Exodeoxyribonuclease 7 small subunit, from Actinomycetes, poses a mixed chemical problem. The site is mostly helical and rich in acids, with arginines and hydrophobic residues among them, so a binder has to reconcile charge with packing.

Target: MTNAGTDDANADVREFGYERARDELVNVVKMLEQGGLDLDDSLQLWERGEALAQRCEEHLAGARERVEQALSLTDDEDEDDEYEDEDED

Starting nanobody: QVQLVETGGGLVQPGGSLKLSCAASGSTSSIYLMGWYRQAPGKQRELVATMLGGVALTSEDSVKGRFTISRDNAKNTVYLQMNSLKPEDTAVYYCNANTYGDSSGDYWGQGTQVTVSS

Computed backbone of the complex, before any changes:
Amino acid sequence: MTNAGTDDANADVREFGYERARDELVNVVKMLEQGGLDLDDSLQLWERGEALAQRCEEHLAGARERVEQALSLTDDEDEDDEYEDEDED
Amino acid sequence: QVQLVETGGGLVQPGGSLKLSCAASGSTSSIYLMGWYRQAPGKQRELVATMLGGVALTSEDSVKGRFTISRDNAKNTVYLQMNSLKPEDTAVYYCNANTYGDSSGDYWGQGTQVTVSS
Repeated sequence: MTNAGTDDANADVREFGYERARDELVNVVKMLEQGGLDLDDSLQLWERGEALAQRCEEHLAGARERVEQALSLTDDEDEDDEYEDEDED
Repeated sequence: QVQLVETGGGLVQPGGSLKLSCAASGSTSSIYLMGWYRQAPGKQRELVATMLGGVALTSEDSVKGRFTISRDNAKNTVYLQMNSLKPEDTAVYYCNANTYGDSSGDYWGQGTQVTVSS
């Protein structure tokens, strides 16, 4: 598979579970607060923090949607949503 | 638990080179950050270089270009190649690792002395 090869530094974040994304994000913030990196490396670290935060958000949004689905099934039973919308991500 | 063992320190003349190694053992699959700090006499411990995932992050310009961090994933080992050493690089160099998940934590080695002197 050919990759663009331009953003490989943070491509691994797409595979992280919530706990890993959260734990790495906490450490990224601590490293940025302590300082000591040059500008280019600080920007790389900040960009990884952004990717980790987005990954955390994706997990939280997915969990919220699953709770809403469970509550809907309990209340309404078989309200069949258009199945291409709610799960096509 | 993670244990870190540094090797490779010693005495070297100005302009010389050393390669430090830090081998991790224990619950190593959760290590996401692994690298090097140093502490010179009378100074605060400072970051030298670290590997975050596959990305090398190096401290300020004074060491950038002279020190290179690398990782051997098969051996759970990071290396610090130090070139063009100067007396101000004299310090105890500490390996540091961070883990995620159940064993989440901040782990430090015992340190290895690097002395740059004629």

All structures and outcomes here are computed, with each swap's effect inferred from a modelled interface rather than measured. Numbering runs sequentially along each chain, not by an antibody scheme. Swaps are always in the binder, and each candidate is built on and compared with the baseline, the best design so far.

## Candidate 1

Is the L33W, Y100D variant better, worse or the same as the baseline for binding?

Prediction: Much worse. In the baseline, binder L33 rests on target M31 and binder Y100 on target R20 and D23. The variant finds no reliable pose. Extra bulk at 33 or an acid beside D23 could be responsible.

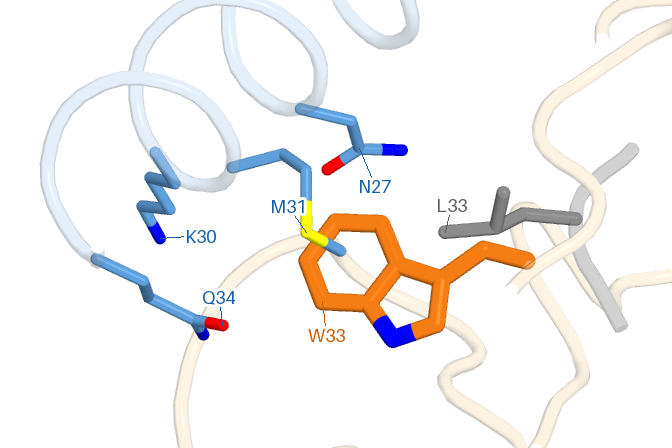
L33W near target N27, K30, M31 and Q34, with the old side chain gray, the new one orange and target residues blue. Each close-up shows one of several predicted models, with close polar atoms joined by dashes; the text follows the consensus of the predictions, so the two can differ.

## Candidate 2

Briefly: L52F with Y100W, and binding?

Prediction: Improves it. In CDR2, L52 lies against target R48 alone, whereas F52 also reaches E24, N27, V28, M31 and L45. W100 keeps tyrosine's partners, and binder Y32 gains a hydrogen bond to target N27. The broad ring at 52 is a plausible cause, though neither swap is isolated. Both enter the baseline.

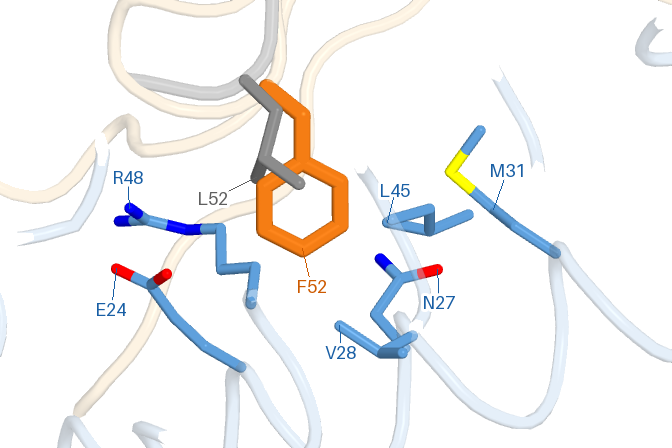
L52F with target E24, N27, V28, M31, L45 and R48.

## Candidate 3

Could G53E with D102K cost the binder some grip?

Prediction: Yes, the grip loosens. G53 only grazes target R48. E53 forms salt bridges with R20 and R48 but also approaches the acids D12 and E24, which may cancel the benefit. K102 removes a like-charge pairing with target E19, yet hardly contacts it.

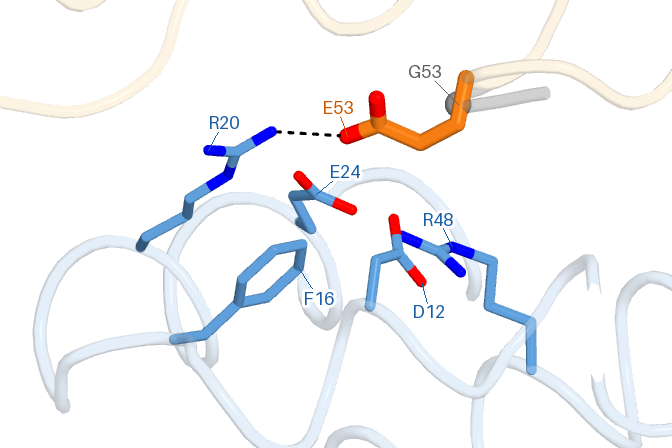
G53E with target D12, F16, R20, E24 and R48.

## Candidate 4

Does the Y32R variant bind more tightly than the baseline?

Prediction: No; binding is far weaker. In CDR1, Y32 lies on target E24 and N27 and hydrogen-bonds to N27. With arginine, no dependable pose emerges, suggesting that a complementary charge cannot replace the ring's fit.

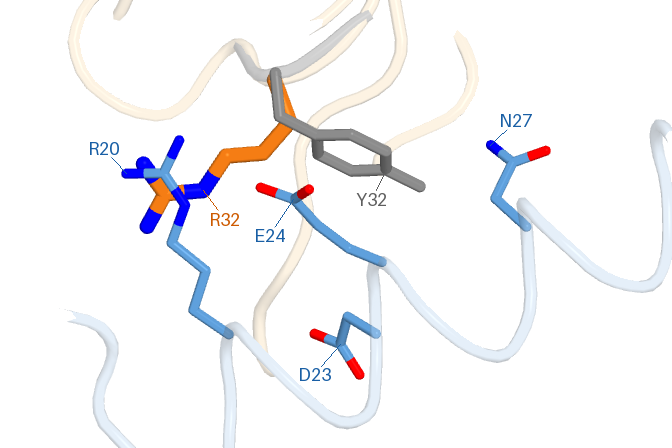
Y32R laid onto the baseline pose, near target R20, D23, E24 and N27.

## Candidate 5

Claim: the V55Y, W100D variant and the baseline bind about equally. True or false?

Prediction: False; the variant binds far worse. Binder V55 normally meets target Q44, and W100 covers target R20 and D23. The model cannot place this variant convincingly. Aspartate at 100 is again a suspect, but tyrosine's bulk may contribute.

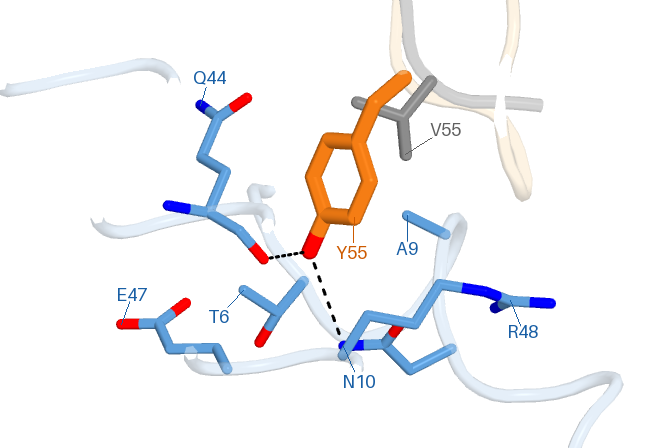
V55Y near target A9, N10, Q44, E47 and R48.

## Candidate 6

Is V55T better, worse or the same for binding?

Prediction: Worse. The binder adopts another pose, with T55 on target M31 and L37 instead of Q44. Threonine is shaped like valine but trades a methyl for a hydroxyl, so the original pose may favor a nonpolar group here.

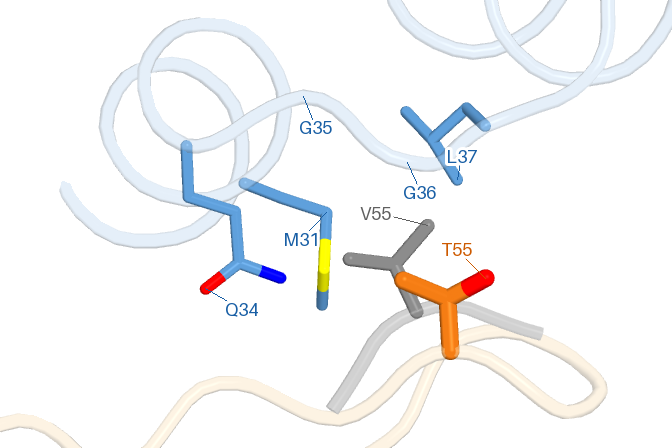
V55T with the old binder laid onto the new pose, near target M31, Q34 and L37.

## Candidate 7

Briefly: V55T with S104G, and binding?

Prediction: Impairs it. The pose again changes, taking residue 55 from target Q44 to L37. In CDR3, S104 brushes target D23 and G104 brushes R20. Glycine does not rescue V55T.

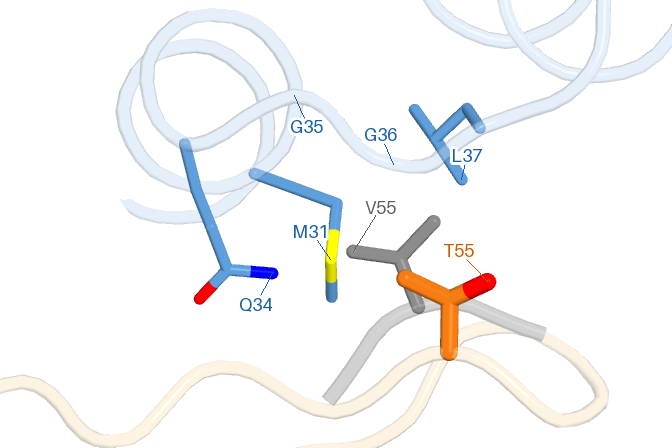
V55T with the old binder laid onto the new pose, beside target M31, G36 and L37.

## Candidate 8

Could N98S with W100E cost the binder some grip?

Prediction: Yes, the grip loosens greatly. Binder N98 hydrogen-bonds to target N27 in the baseline, but the variant has no credible pose. Serine may be too short for that bond, while glutamate replaces a ring with an acid near target D23.

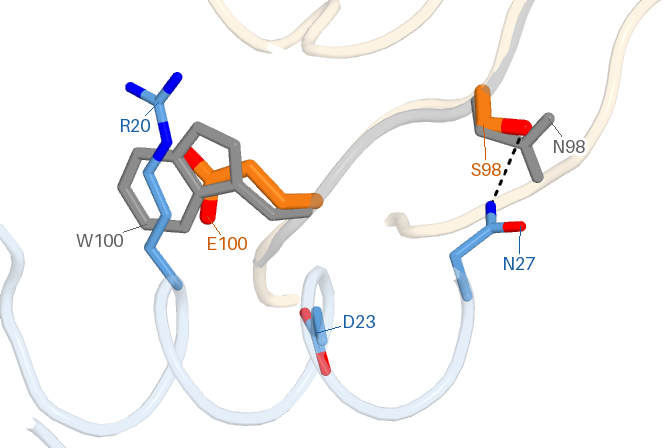
W100E and N98S near target R20, D23 and N27.

## Candidate 9

Does the W100N, G101L variant bind more tightly than the baseline?

Prediction: No; binding is far weaker, with no settled pose. Asparagine offers less surface than W100 to target R20 and D23. Leucine may also crowd the spot where the backbone of G101 hydrogen-bonds to D23.

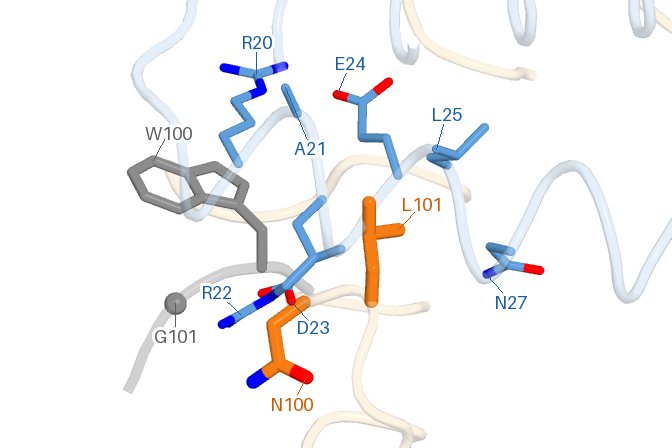
G101L and W100N laid onto the baseline pose, near target R20, D23, E24 and N27.

## Candidate 10

Claim: the F52R, G53N variant and the baseline bind about equally. True or false?

Prediction: False; the variant binds far worse and cannot be placed reliably. Arginine would bring a positive charge to where F52 meets target V28, M31, L45 and the positive R48. Asparagine adds bulk where G53 skims R48. Either could hurt.

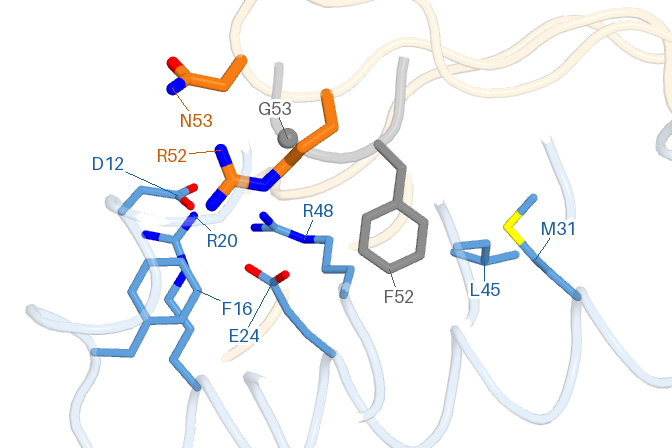
F52R and G53N laid onto the baseline pose, near target R20, E24, M31, L45 and R48.

## Candidate 11

Is F52K with N98L better, worse or the same for binding?

Prediction: Much worse, and no trustworthy pose remains. Lysine at 52 would, like arginine, face target R48, and leucine cannot make the side-chain hydrogen bond from N98 to target N27. The two effects cannot be separated.

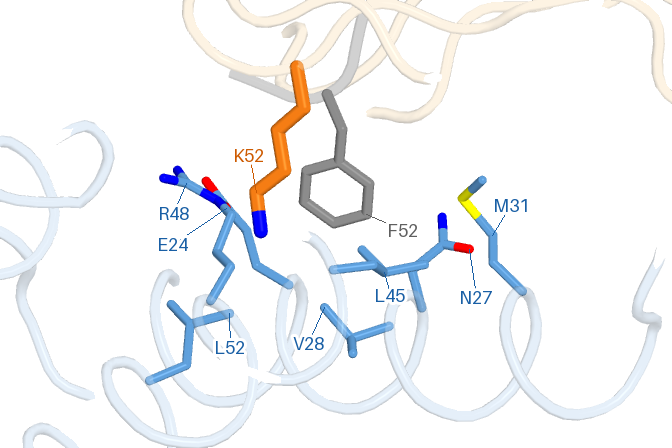
F52K laid onto the baseline pose, near target E24, V28, M31, L45 and R48.

## Candidate 12

Briefly: Y32S with G53D, and binding?

Prediction: Impairs it severely. The pose shifts, and neither new residue keeps a stable contact. Binder V55 also leaves target Q44, and binder N98 loses its bond to target N27. Serine is probably too small to cover E24 and N27 as Y32 does, though the new acid may share the blame.

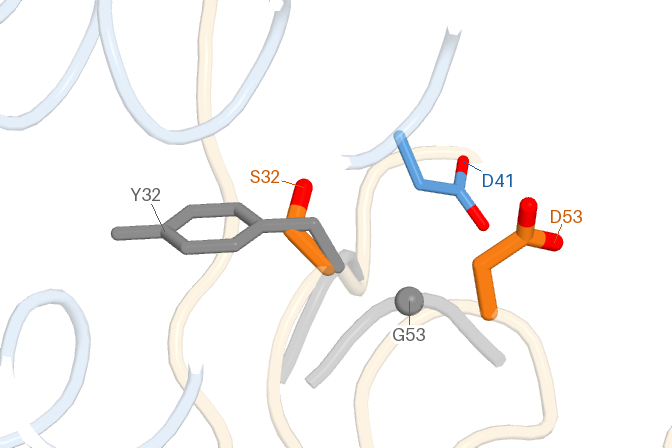
Y32S and G53D with the old binder laid onto the new pose, near target D41.

## Candidate 13

Could T58R cost the binder some grip?

Prediction: No, the grip tightens. R58 keeps threonine's backbone hydrogen bond to target D41, adds a salt bridge to it, and pairs backbone to backbone with target D38. Binder L33 and L57 gain contact with target M31, although binder N98 loses its bond to N27. A positive charge appears to suit this acidic patch, and T58R joins the baseline.

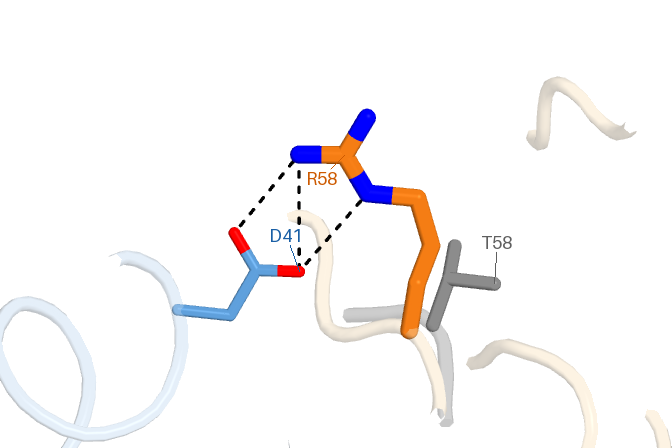
T58R with target D41.

## Candidate 14

Does the V55H, A56K variant bind more tightly than the baseline?

Prediction: No; binding is far weaker, without a convincing pose. V55 sits on target Q44, and A56 only just reaches target D41. Two larger, polar side chains may not fit this stretch of CDR2, even with an acid near the lysine.

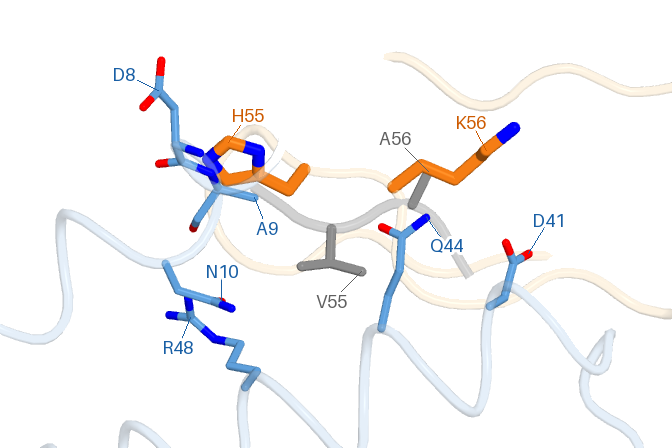
V55H and A56K laid onto the baseline pose, near target D8, D41, Q44 and R48.

## Candidate 15

Claim: the F52E, R58Y variant and the baseline bind about equally. True or false?

Prediction: True, about equally. E52 gives up most of the ring's packing and nears target E24, but forms a salt bridge with R48. Y58 loses the bridge to target D41 while keeping both backbone bonds. Binder Y32 leaves target N27, and binder Y37 gains a hydrogen bond to target Q34. Gains seem to offset losses, so neither F52 nor R58 is indispensable. The baseline stays.

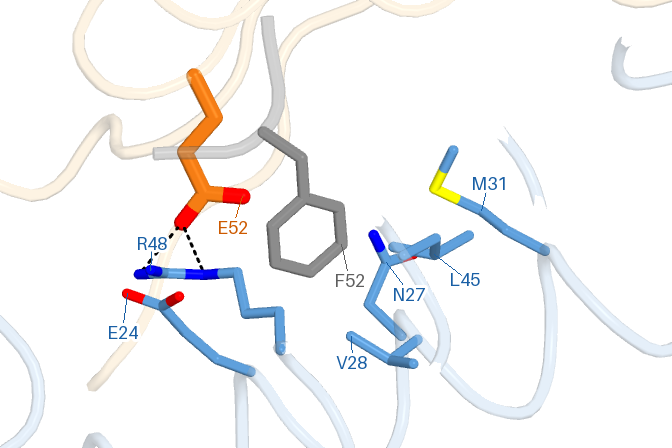
F52E with target E24, V28, M31, L45 and R48.

## Candidate 16

Is A56V with G105R better, worse or the same for binding?

Prediction: Better. V56, like alanine, only grazes target D41, and neither glycine nor arginine at 105 makes a lasting contact. The contacts do not explain the gain. Both swaps are carried forward.

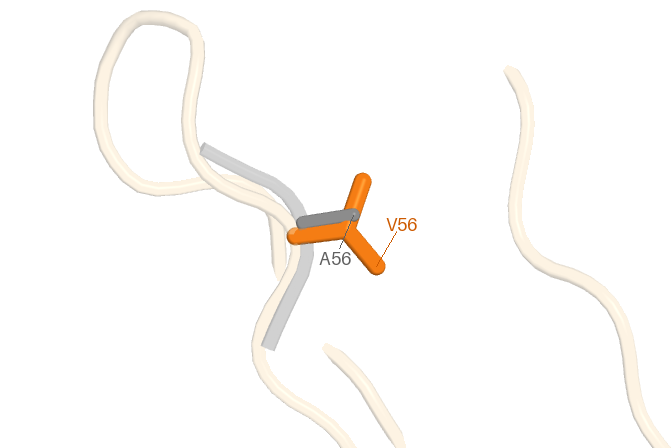
A56V, with no target residue close enough to be drawn.

## Candidate 17

Briefly: Y32K with R58N, and binding?

Prediction: Impairs it severely, leaving no dependable pose. Lysine removes the ring on target E24 and N27, and asparagine cannot form a salt bridge with target D41. Since Y32R alone does similar damage, position 32 is a likely contributor.

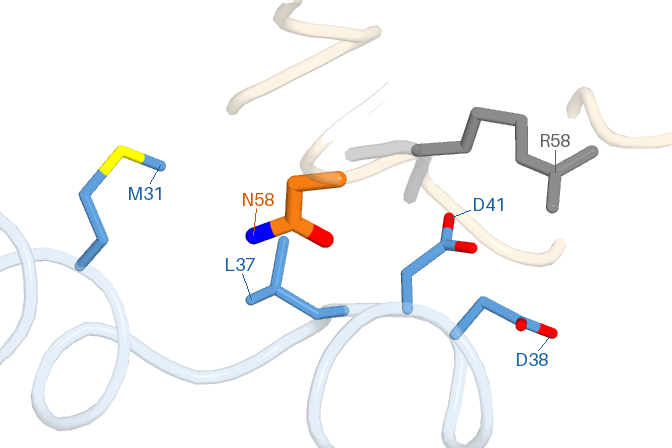
R58N laid onto the baseline pose, near target M31, L37, D38 and D41.

## Candidate 18

Could W100E cost the binder some grip?

Prediction: Yes, the grip loosens greatly. E100 still lies against target R20 but loses D23, and binder D102 loses its backbone hydrogen bond to target E19. This swap suffices for a large loss, probably because it removes a broad ring and adds charge near target acids.

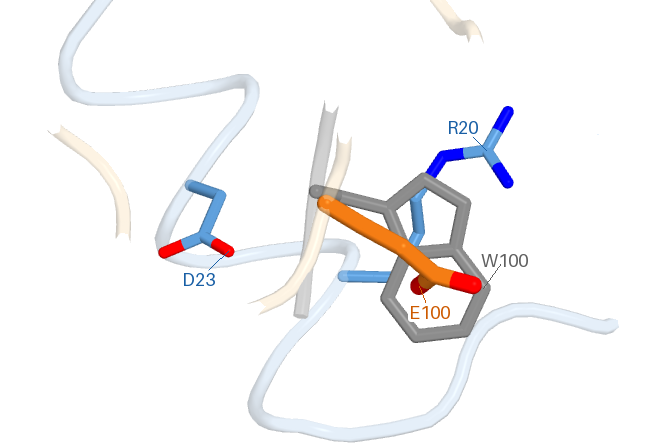
W100E with target R20 and D23.

## Candidate 19

Does the Y32M, S104N variant bind more tightly than the baseline?

Prediction: No; binding is weaker. M32 packs against target D23, E24 and N27 but lacks tyrosine's hydrogen bond to N27, and binder F52 slips off target R48. N104 touches D23, as serine does, and N27, both lightly. The missing bond may matter, though neither swap is isolated.

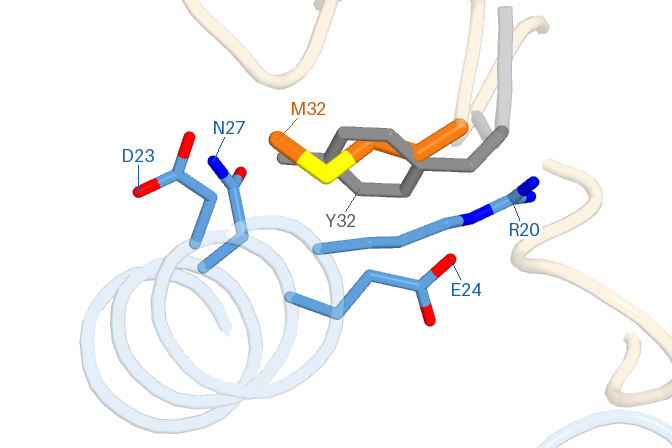
Y32M with target R20, D23, E24 and N27.

## What the target wants

The best design is candidate 16, which carries L52F, A56V, T58R, Y100W and G105R. It has a confidently modelled interface and is predicted to bind far better than the start.

Final nanobody: QVQLVETGGGLVQPGGSLKLSCAASGSTSSIYLMGWYRQAPGKQRELVATMFGGVVLRSEDSVKGRFTISRDNAKNTVYLQMNSLKPEDTAVYYCNANTWGDSSRDYWGQGTQVTVSS

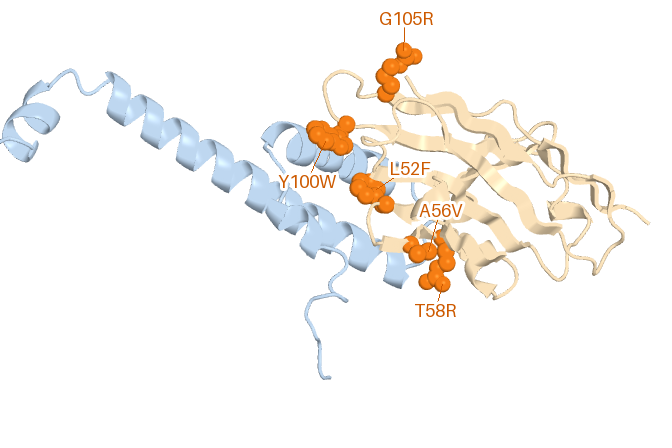
The final complex, with the target pale blue, the binder pale orange and the side chains changed from the start as orange spheres.

The predictions favor aromatic rings on the target's helices: binder Y32 on E24 and N27, W100 on R20 and D23, and F52 across V28, M31, L45 and R48. Glutamate at 52 is tolerated alongside Y58. Compact nonpolar residues complete this face, with binder L33 and L57 on target M31 and V55 on target Q44 and R48.

Backbone hydrogen bonds hold the edges, joining binder R58 to target D38 and D41, binder E60 to target G36, and binder G101 and D102 to target D23 and E19. Arginine at 58 adds a salt bridge, while V56 and R105 are favored only as a pair.

The predictions argue against replacing Y32, putting an acid at 100 or making 55 polar. Positive charge at 52, a side chain at 53 and asparagine at 100 also fare poorly, though only in combination with other swaps. A nearby opposite charge is not reason enough to give up a ring that fits.